The starting design is a nanobody that sits against a mostly helical face of its target, an anti-sigma factor antagonist from Saccharomonospora.

Target sequence: MACTKDDLDLLVERPVAGLVVIRVAGEIDILGAPTLRRCIESCVAGASALVLDLSGTTFFGAAGLSVLVRTSALVERRHVRWALVCPTAVLRPLRVTDLDRELPVCTDFAEAVAVAASPALS

Starting nanobody: EVQLVESGGGVVQPGGSLRLSCAASGFGFEFFIMAWYRQAAGIERELIASIDFEGDTNYVDSVKGRFTISRDNSENTMYLQMNSLRAEDTGLYYCARRARLPKVADYWGQGTLVTVSS

Folding the sequences together gives this model.
């Protein structure tokens, strides 16, 4: 099959034990979404917390929404805490679908780390 | 803005069949868990069937093998096929959307009445 252009860059960081940060740059469309999904699945396997930093995302369509909903189900099954940093390109589709209140959306990275790293309250 | 509209209820004899529909609008239907609830007279609403965003289904024991939940994401519609109906299936059937946080029904339809009587 034909070569695929890489309009998507993923950077995985593990700044402290148990916390995985995935930083996304580029477009999350039908072509990029499987790459992001696989990256998340790989990273969650050994993590206690995940921050998905979507700040560099320039396009986010229905395939991207599907990745986030799948991630929500996955982290619940694995008991992984998580948070999202969402720019306007991601927030707009989330609002239109009414998913913005269903996912742990944060305004900046520091907030997202605080939400994801917080222990479950008793 | 979120609307759920049930249809397909009616009067049917024991052993009969009905198909309920739930037309959804105002949200990203394909990304939500959808469910059917039933309310018999004098009883609280009970969850009877659910279907998640991947198409995986769950049923309460009293309807397993008789009822089938399904969804058509291109039509924003959920269905409940009810076969081998019994008198105890009589009640008001509600379409519901289930929130993820917390995992409870957050929007309901008006309900459609199913009466199973000889």
């Amino acid at each position: 099959m034909a070569c695929t252009k890489d309009d998507l860059d993923l950077l995985v960081e593990r700044p402290v034990a148990g916390l995985v940060v995935i930083r996304v740059a580029g477009e999350i469309d039908i072509l990029g979404a499987p790459t992001l999904r696989r990256c998340i699945e790989s990273c969650v396997a050994g993590a206690s917390a995940l921050v998905l930093d979507l700040s560099g995302t320039t396009f986010f369509g229905a395939a991207g929404l599907s990745v986030l909903v799948r991630t929500s189900a996955l982290v619940e099954r694995r008991h992984v805490r998580w948070a999202l940093v969402c720019p306007t390109a991601v927030l707009r589709p989330l609002r239109v679908t009414d998913l913005d209140r269903e996912l742990p959306v944060c305004t900046d990275f520091a907030e997202a780390v605080a939400v994801a790293a917080s222990p479950a309250l008793s | 803005e979120v609307q759920l509209v049930e249809s397909g209820g009616g009067v049917v004899q024991p052993g009969g069949s009905l198909r309920l529909s739930c037309a959804a609008s105002g949200f990203g239907f394909e990304f939500f868990i959808m469910a059917w609830y039933r309310q018999a007279a004098g009883i609280e609403r009970e969850l009877i069937a659910s279907i998640d965003f991947e198409g995986d289904t769950n049923y309460v024991d009293s309807v397993k093998g008789r009822f089938t939940i399904s969804r058509d994401n291109s039509e924003n519609t959920m269905y409940l096929q009810m076969n081998s109906l019994r008198a105890e299936d009589t009640g008001l059937y509600y379409c519901a959307r289930r929130a993820r946080l917390p995992k409870v029904a957050d929007y309901w339809g008006q309900g459609t009445l199913v009466t199973v009587s000889s």

Residues are numbered sequentially along each chain, without an antibody scheme. In the binder's CDR1 loop, F31 lies against target L65, S66, V69, T97 and L99, while F32 covers target D98, L99 and E102. From CDR2, F53 meets target V69, R70 and A73, and E54 forms a salt bridge with R70. In CDR3, R97 pairs with target D98, K103 pairs with target E76, and the R100 backbone hydrogen-bonds to target E102. All structures and effects on binding here are computed predictions, not measurements.

## Round 1

Problem: What do F32V, F53M and R100Y do to the starting nanobody, the first parent sequence?

Solution: The calculation strongly disfavors them and finds no reliable pose. Losing the aromatic rings against target L99 and V69 may leave the interface poorly filled, though R100Y could also contribute.

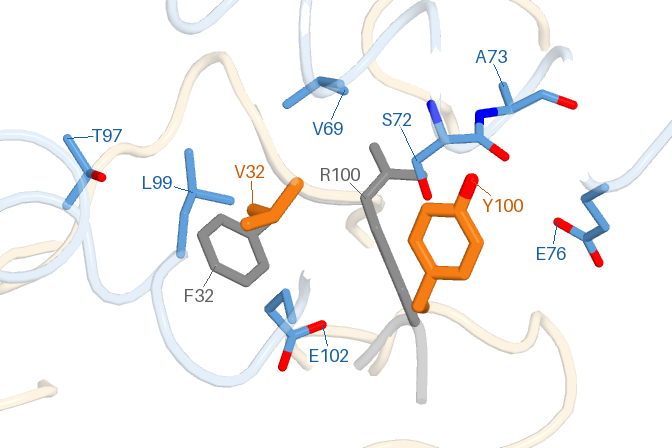
R100Y and F32V are overlaid on the parent pose near target E76, L99 and E102, with old side chains gray, new ones orange and target residues blue. In every panel, a dashed line is a polar contact in that particular model; some don't hold up in repeat predictions, and the text doesn't count them.

## Round 2

Problem: How does P102R, in CDR3, fare?

Solution: The predicted effect is neutral, and the parent sequence stays. Neither proline nor arginine makes a lasting contact with the target, which probably explains the tolerance.

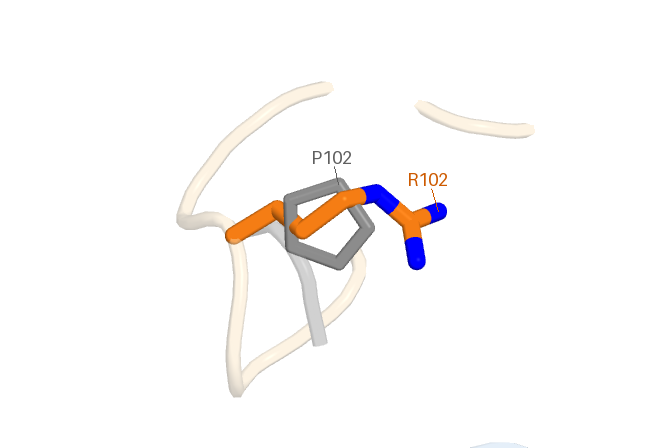
P102R is shown with no target residue close enough to draw.

## Round 3

Problem: What follows from combining F31L, F53M and E54Q?

Solution: The variant underperforms badly in silico and cannot be placed with confidence. It gives up two rings flanking target V69 and the charge that pairs with target R70, and any of these losses could matter.

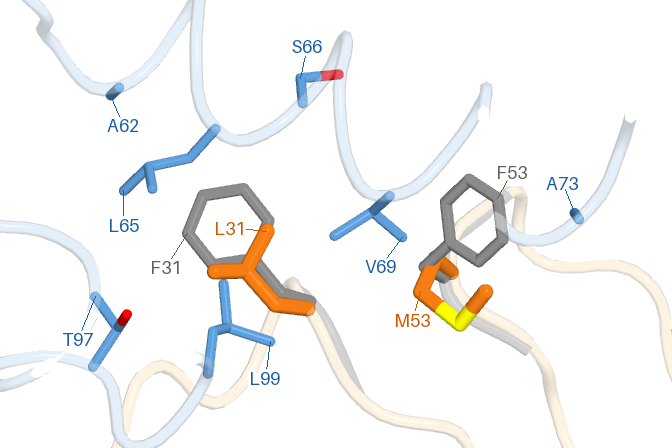
F31L and F53M are overlaid on the parent pose beside target L65, V69 and A73.

## Round 4

Problem: How do E54F, A99Y and K103D compare with the parent sequence?

Solution: The predicted effect is strongly negative, with no dependable pose. Two salt bridges lose their binder partners, and aspartate may repel target E76. Tyrosine also adds bulk where alanine only grazes target E102.

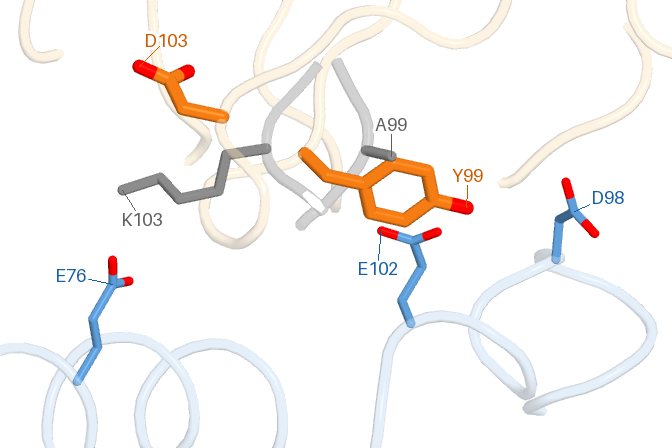
A99Y and K103D are overlaid on the parent pose near target E76, D98 and E102.

## Round 5

Problem: What about E54L, A99R and K103P at the same positions?

Solution: The modelled interface improves, and this becomes the parent sequence. Binder R99 gains a salt bridge with target E102 and a hydrogen bond to the backbone of target R101, despite that residue's like charge. Binder R100 shifts its packing from target E102 to A73. Together, these changes apparently outweigh the lost salt bridges to target R70 and E76.

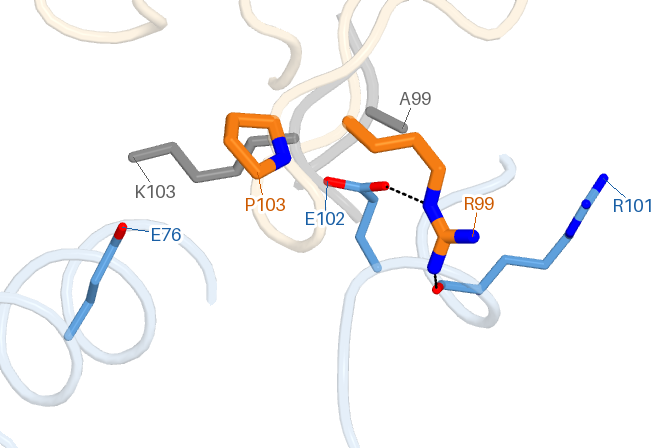
A99R and K103P appear with target E76, R101 and E102.

## Round 6

Problem: What does F53M do alone?

Solution: It is heavily disfavored by the calculation, leaving the pose uncertain. Binder F53 rests on target V69 and R70, and flexible methionine probably cannot replace its broad, rigid face. This mutation could suffice to explain rounds 1 and 3.

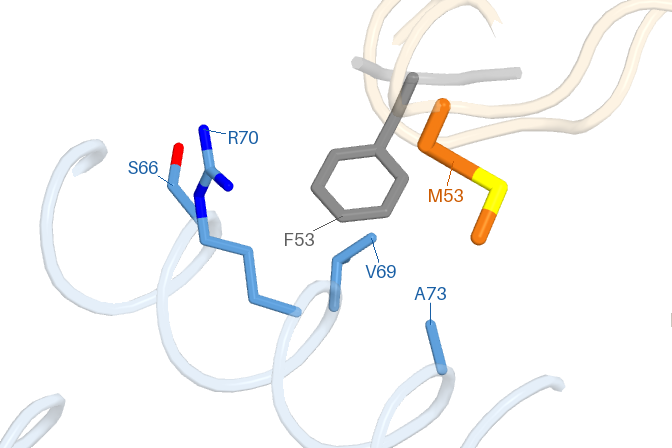
F53M is shown beside target S66, V69, R70 and A73.

## Round 7

Problem: What is the effect of G28N, F31Y and R100F?

Solution: The modelled interface deteriorates sharply, and no convincing pose emerges. Asparagine may disturb the backbone hydrogen bond between binder G28 and target T97, while tyrosine brings a hydroxyl into a largely nonpolar patch. R100F removes the salt bridge that arginine now makes with target E76. Their shares cannot be separated.

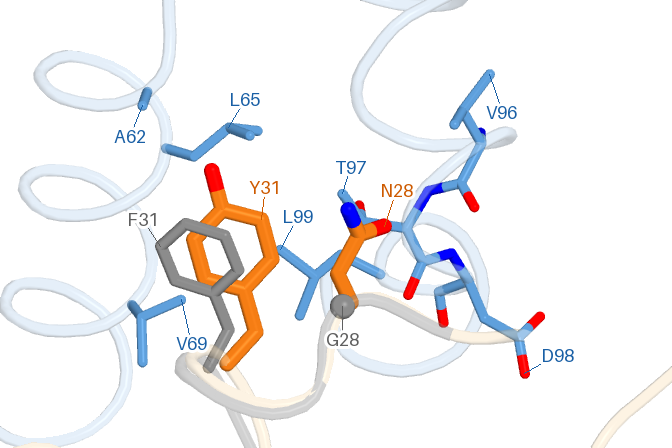
F31Y and G28N are overlaid on the parent pose near target L65, V69 and T97.

## Round 8

Problem: What if F31Y and R100F come with F32R instead?

Solution: This variant falls far behind the parent sequence in silico, again without a reliable pose. Arginine might seem suited to target D98 and E102, but binder F32 also covers the hydrophobic target L99, where a ring probably fits better. F31Y remains a suspect too.

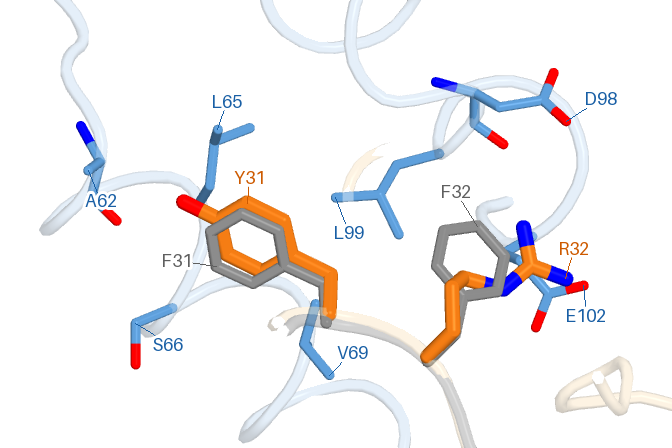
F31Y and F32R are overlaid on the parent pose near target V69, D98, L99 and E102.

## Round 9

Problem: How does L54E, in CDR2, change the prediction?

Solution: The calculation favors it, and it joins R99 and P103 in the parent sequence. Leucine only brushes target R70, whereas glutamate restores the starting salt bridge, so charge pairing is the likely benefit.

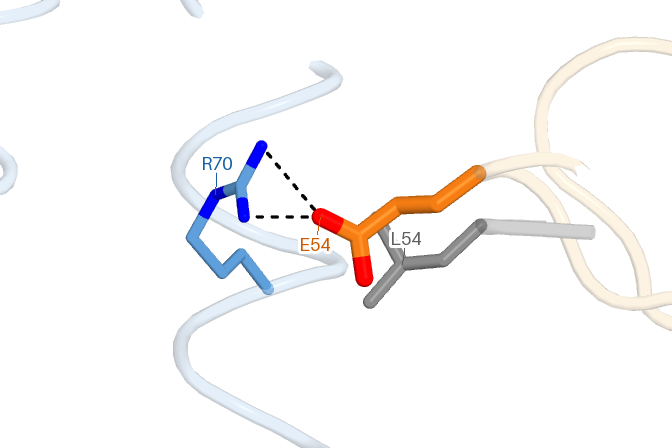
L54E is shown with target R70.

## Round 10

Problem: What comes of R99S, P102R and P103K in CDR3?

Solution: The predicted effect is positive, and all three carry forward. Binder K103 recovers the salt bridge with target E76 that proline cannot make. Serine hydrogen-bonds to target E102 in place of arginine's salt bridge and packing, and binder R102 just reaches target R101. The CDR3 loop now holds both glutamates through these side chains, which may explain the gain.

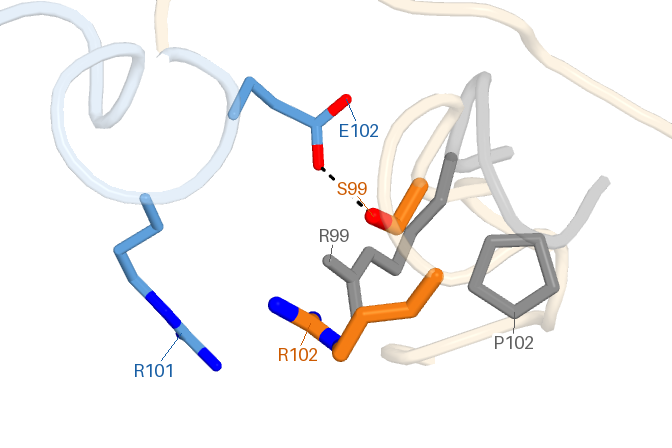
R99S and P102R appear beside target R101 and E102.

## Round 11

Problem: How does E54W fare?

Solution: It underperforms the new parent sequence in silico. Tryptophan leans on target A73, but that seems too little to repay the lost salt bridge with target R70.

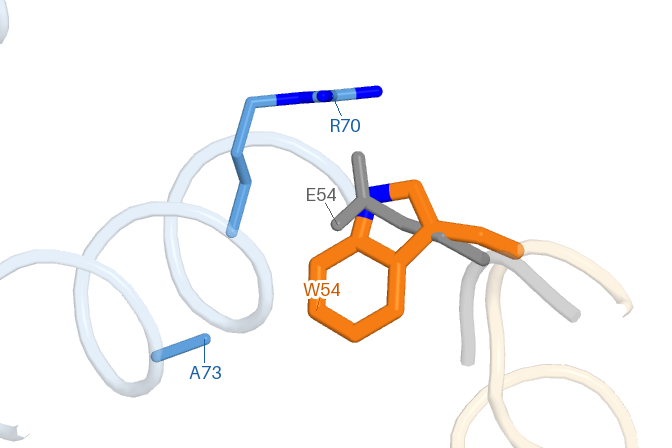
E54W is shown with target R70 and A73.

## Round 12

Problem: What happens with F32Y, E54P and S99E?

Solution: The calculation strongly disfavors the set and settles on no clear pose. Proline removes the charge facing target R70, glutamate puts a like charge by target E102, and tyrosine adds a hydroxyl near target L99. Each is a plausible cost.

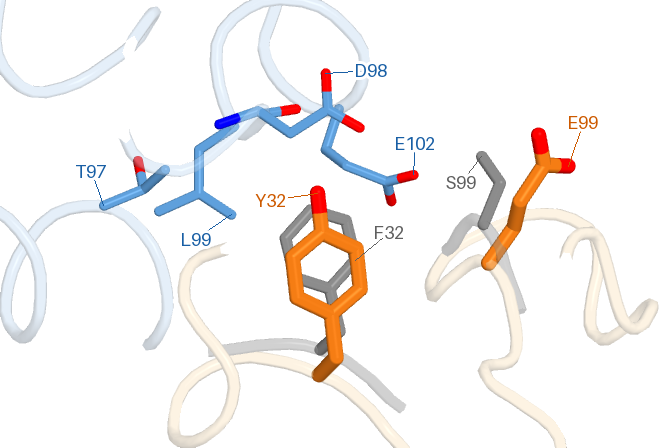
F32Y and S99E appear near target D98, L99 and E102.

## Round 13

Problem: Where do F31W, R97I and R100F leave the design?

Solution: The predicted effect is large and negative, with the binder's placement unresolved. Tryptophan may be too bulky for the patch around target L65 and V69, and replacing the arginines removes their salt bridges to target D98 and E76.

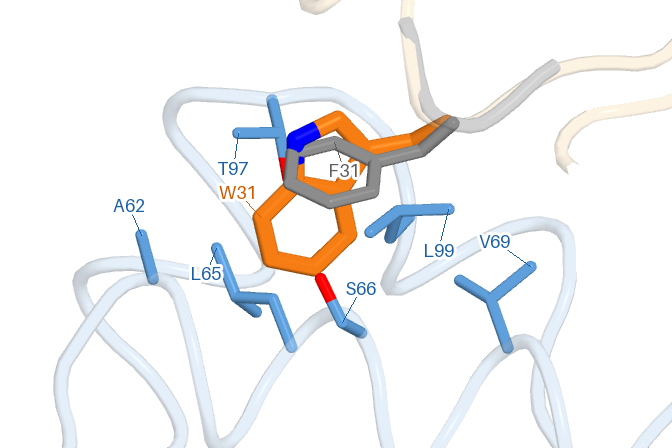
F31W is overlaid on the parent pose among target L65, S66, V69 and L99.

## Round 14

Problem: What do S99P, R100F and L101H do together?

Solution: The variant performs about equally in silico, so the parent sequence stays. Binder S99's hydrogen bond to target E102 and both salt bridges to target E76 disappear. In apparent compensation, binder F100 nestles against target V69, S72, L99 and E102 while keeping its backbone hydrogen bond. Binder position 101 trades packing against target E102 for a hydrogen bond to E76.

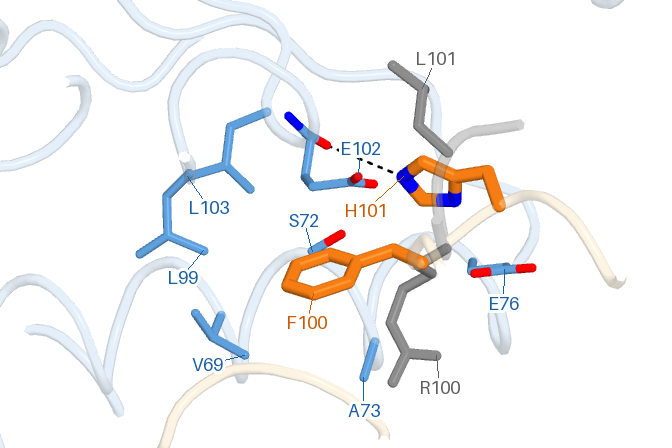
R100F and L101H are shown with target V69, S72, E76, L99 and E102.

## Round 15

Problem: How do S99N, K103R and V104T compare?

Solution: The modelled interface deteriorates greatly. Asparagine loses serine's hydrogen bond to target E102. Binder R103 still pairs with target E76, but binder R100 loses its own bridge to E76 and its packing against target S72 and A73. Binder position 104 has no stable contact either way. These conservative mutations may together shift the loop.

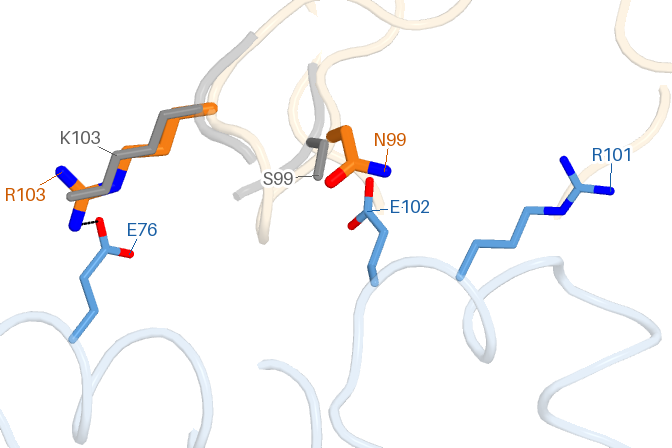
S99N and K103R appear with target E76, R101 and E102.

## Round 16

Problem: What is the result of F32I alone?

Solution: It underperforms by a wide margin in silico, and no trustworthy pose remains. Isoleucine is hydrophobic too, so the flat shape and reach of phenylalanine probably matter for covering target D98, L99 and E102.

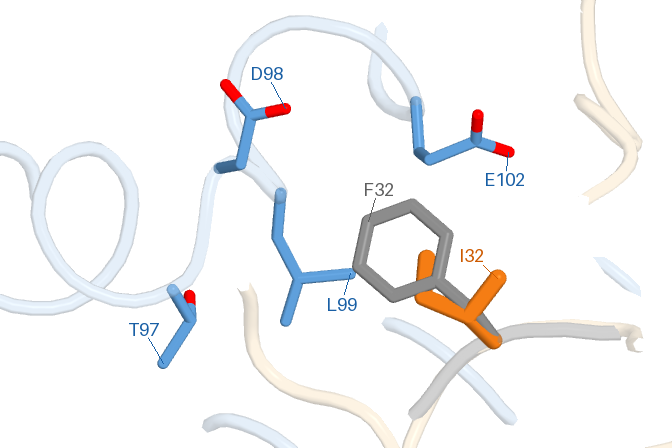
F32I is shown beside target T97, D98, L99 and E102.

## Round 17

Problem: What follows from F27N, R100K and L101N?

Solution: The calculation heavily disfavors them. Lysine keeps the backbone hydrogen bond to target E102 but loses arginine's contacts with target S72, A73 and E76. Binder position 27 moves from skimming target T97 and D98 to resting on V96, and binder G28 loses its bond to T97. New hydrogen bonds from binder N101 to target R101 and E102 seem insufficient to compensate.

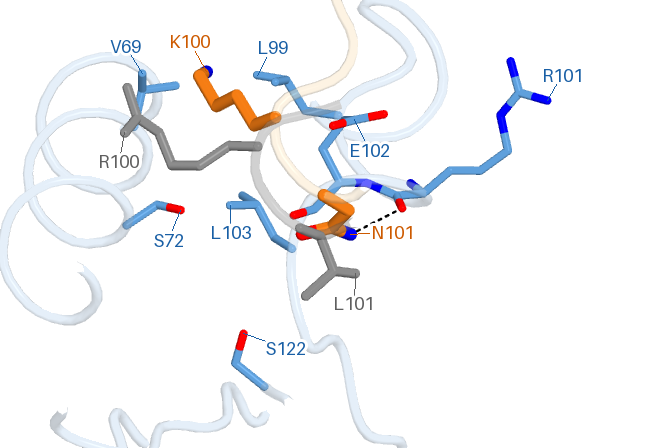
R100K and L101N appear near target S72, R101 and E102.

## Round 18

Problem: How does the design respond to F27G, L101H and Y107V?

Solution: The predicted effect is strongly negative. Valine loses binder Y107's hydrogen bond to target R101, and histidine makes less contact with target E102 than leucine does. Binder G28 again lets go of target T97, hinting that binder F27 helps shape CDR1.

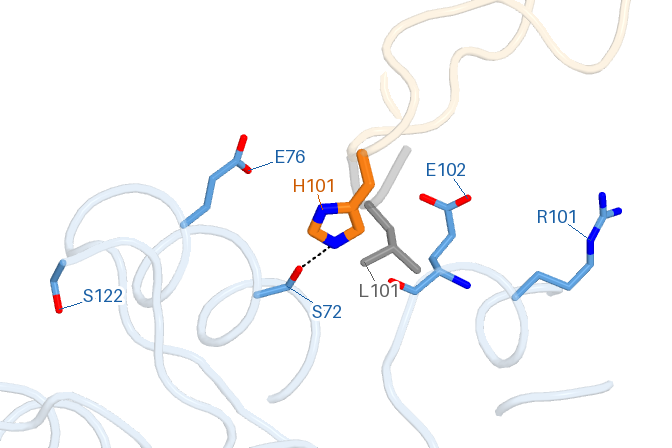
L101H is shown with target S72, E76, R101 and E102.

## Round 19

Problem: What does S99P do by itself?

Solution: The modelled interface deteriorates severely. The hydrogen bond to target E102 goes, binder R100 leaves target S72, and binder R100 and K103 both lose their salt bridges to target E76. Proline probably reshapes the loop, a cost that R100F and L101H together appear to offset in round 14.

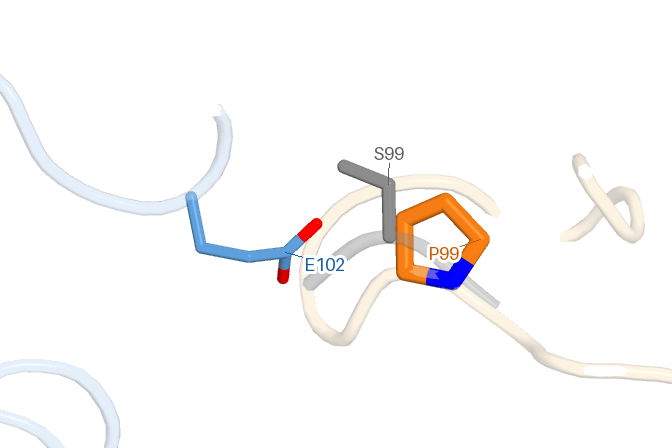
S99P is shown beside target E102.

## What the predictions favor

The best design is the parent sequence from round 10: EVQLVESGGGVVQPGGSLRLSCAASGFGFEFFIMAWYRQAAGIERELIASIDFEGDTNYVDSVKGRFTISRDNSENTMYLQMNSLRAEDTGLYYCARRSRLRKVADYWGQGTLVTVSS

It far outperforms the start in silico, with a moderately confident predicted interface, and differs from it only by A99S and P102R. Since P102R alone is neutral, serine's hydrogen bond to target E102 is the likeliest source of the gain.

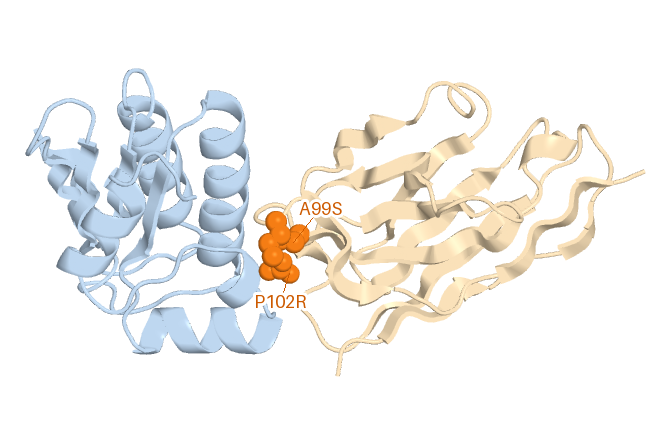
The final complex has the target in pale blue and the binder in pale orange, with the side chains changed by A99S and P102R as orange spheres.

The predictions favor phenylalanines at binder positions 31, 32 and 53, covering the hydrophobic surface around target L65, V69 and L99. Single mutations support F32 and F53, while the case for F31 rests on combined mutations.

Around this core, they favor complementary polar groups: binder E54 for target R70, binder R100 and K103 for target E76, and a small hydrogen-bond donor, binder S99, for target E102. Binder G28, R97 and Y107 engage target T97, D98 and R101 respectively, although none is tested alone. Binder position 102 accepts proline or arginine, and position 100 can take phenylalanine alongside P99 and H101.

The calculation argues against trading the binder's core rings for nonaromatic side chains, making position 54 hydrophobic, or introducing proline alone at 99. More tentatively, it disfavors replacing binder F27, or placing acids opposite target E76 and E102.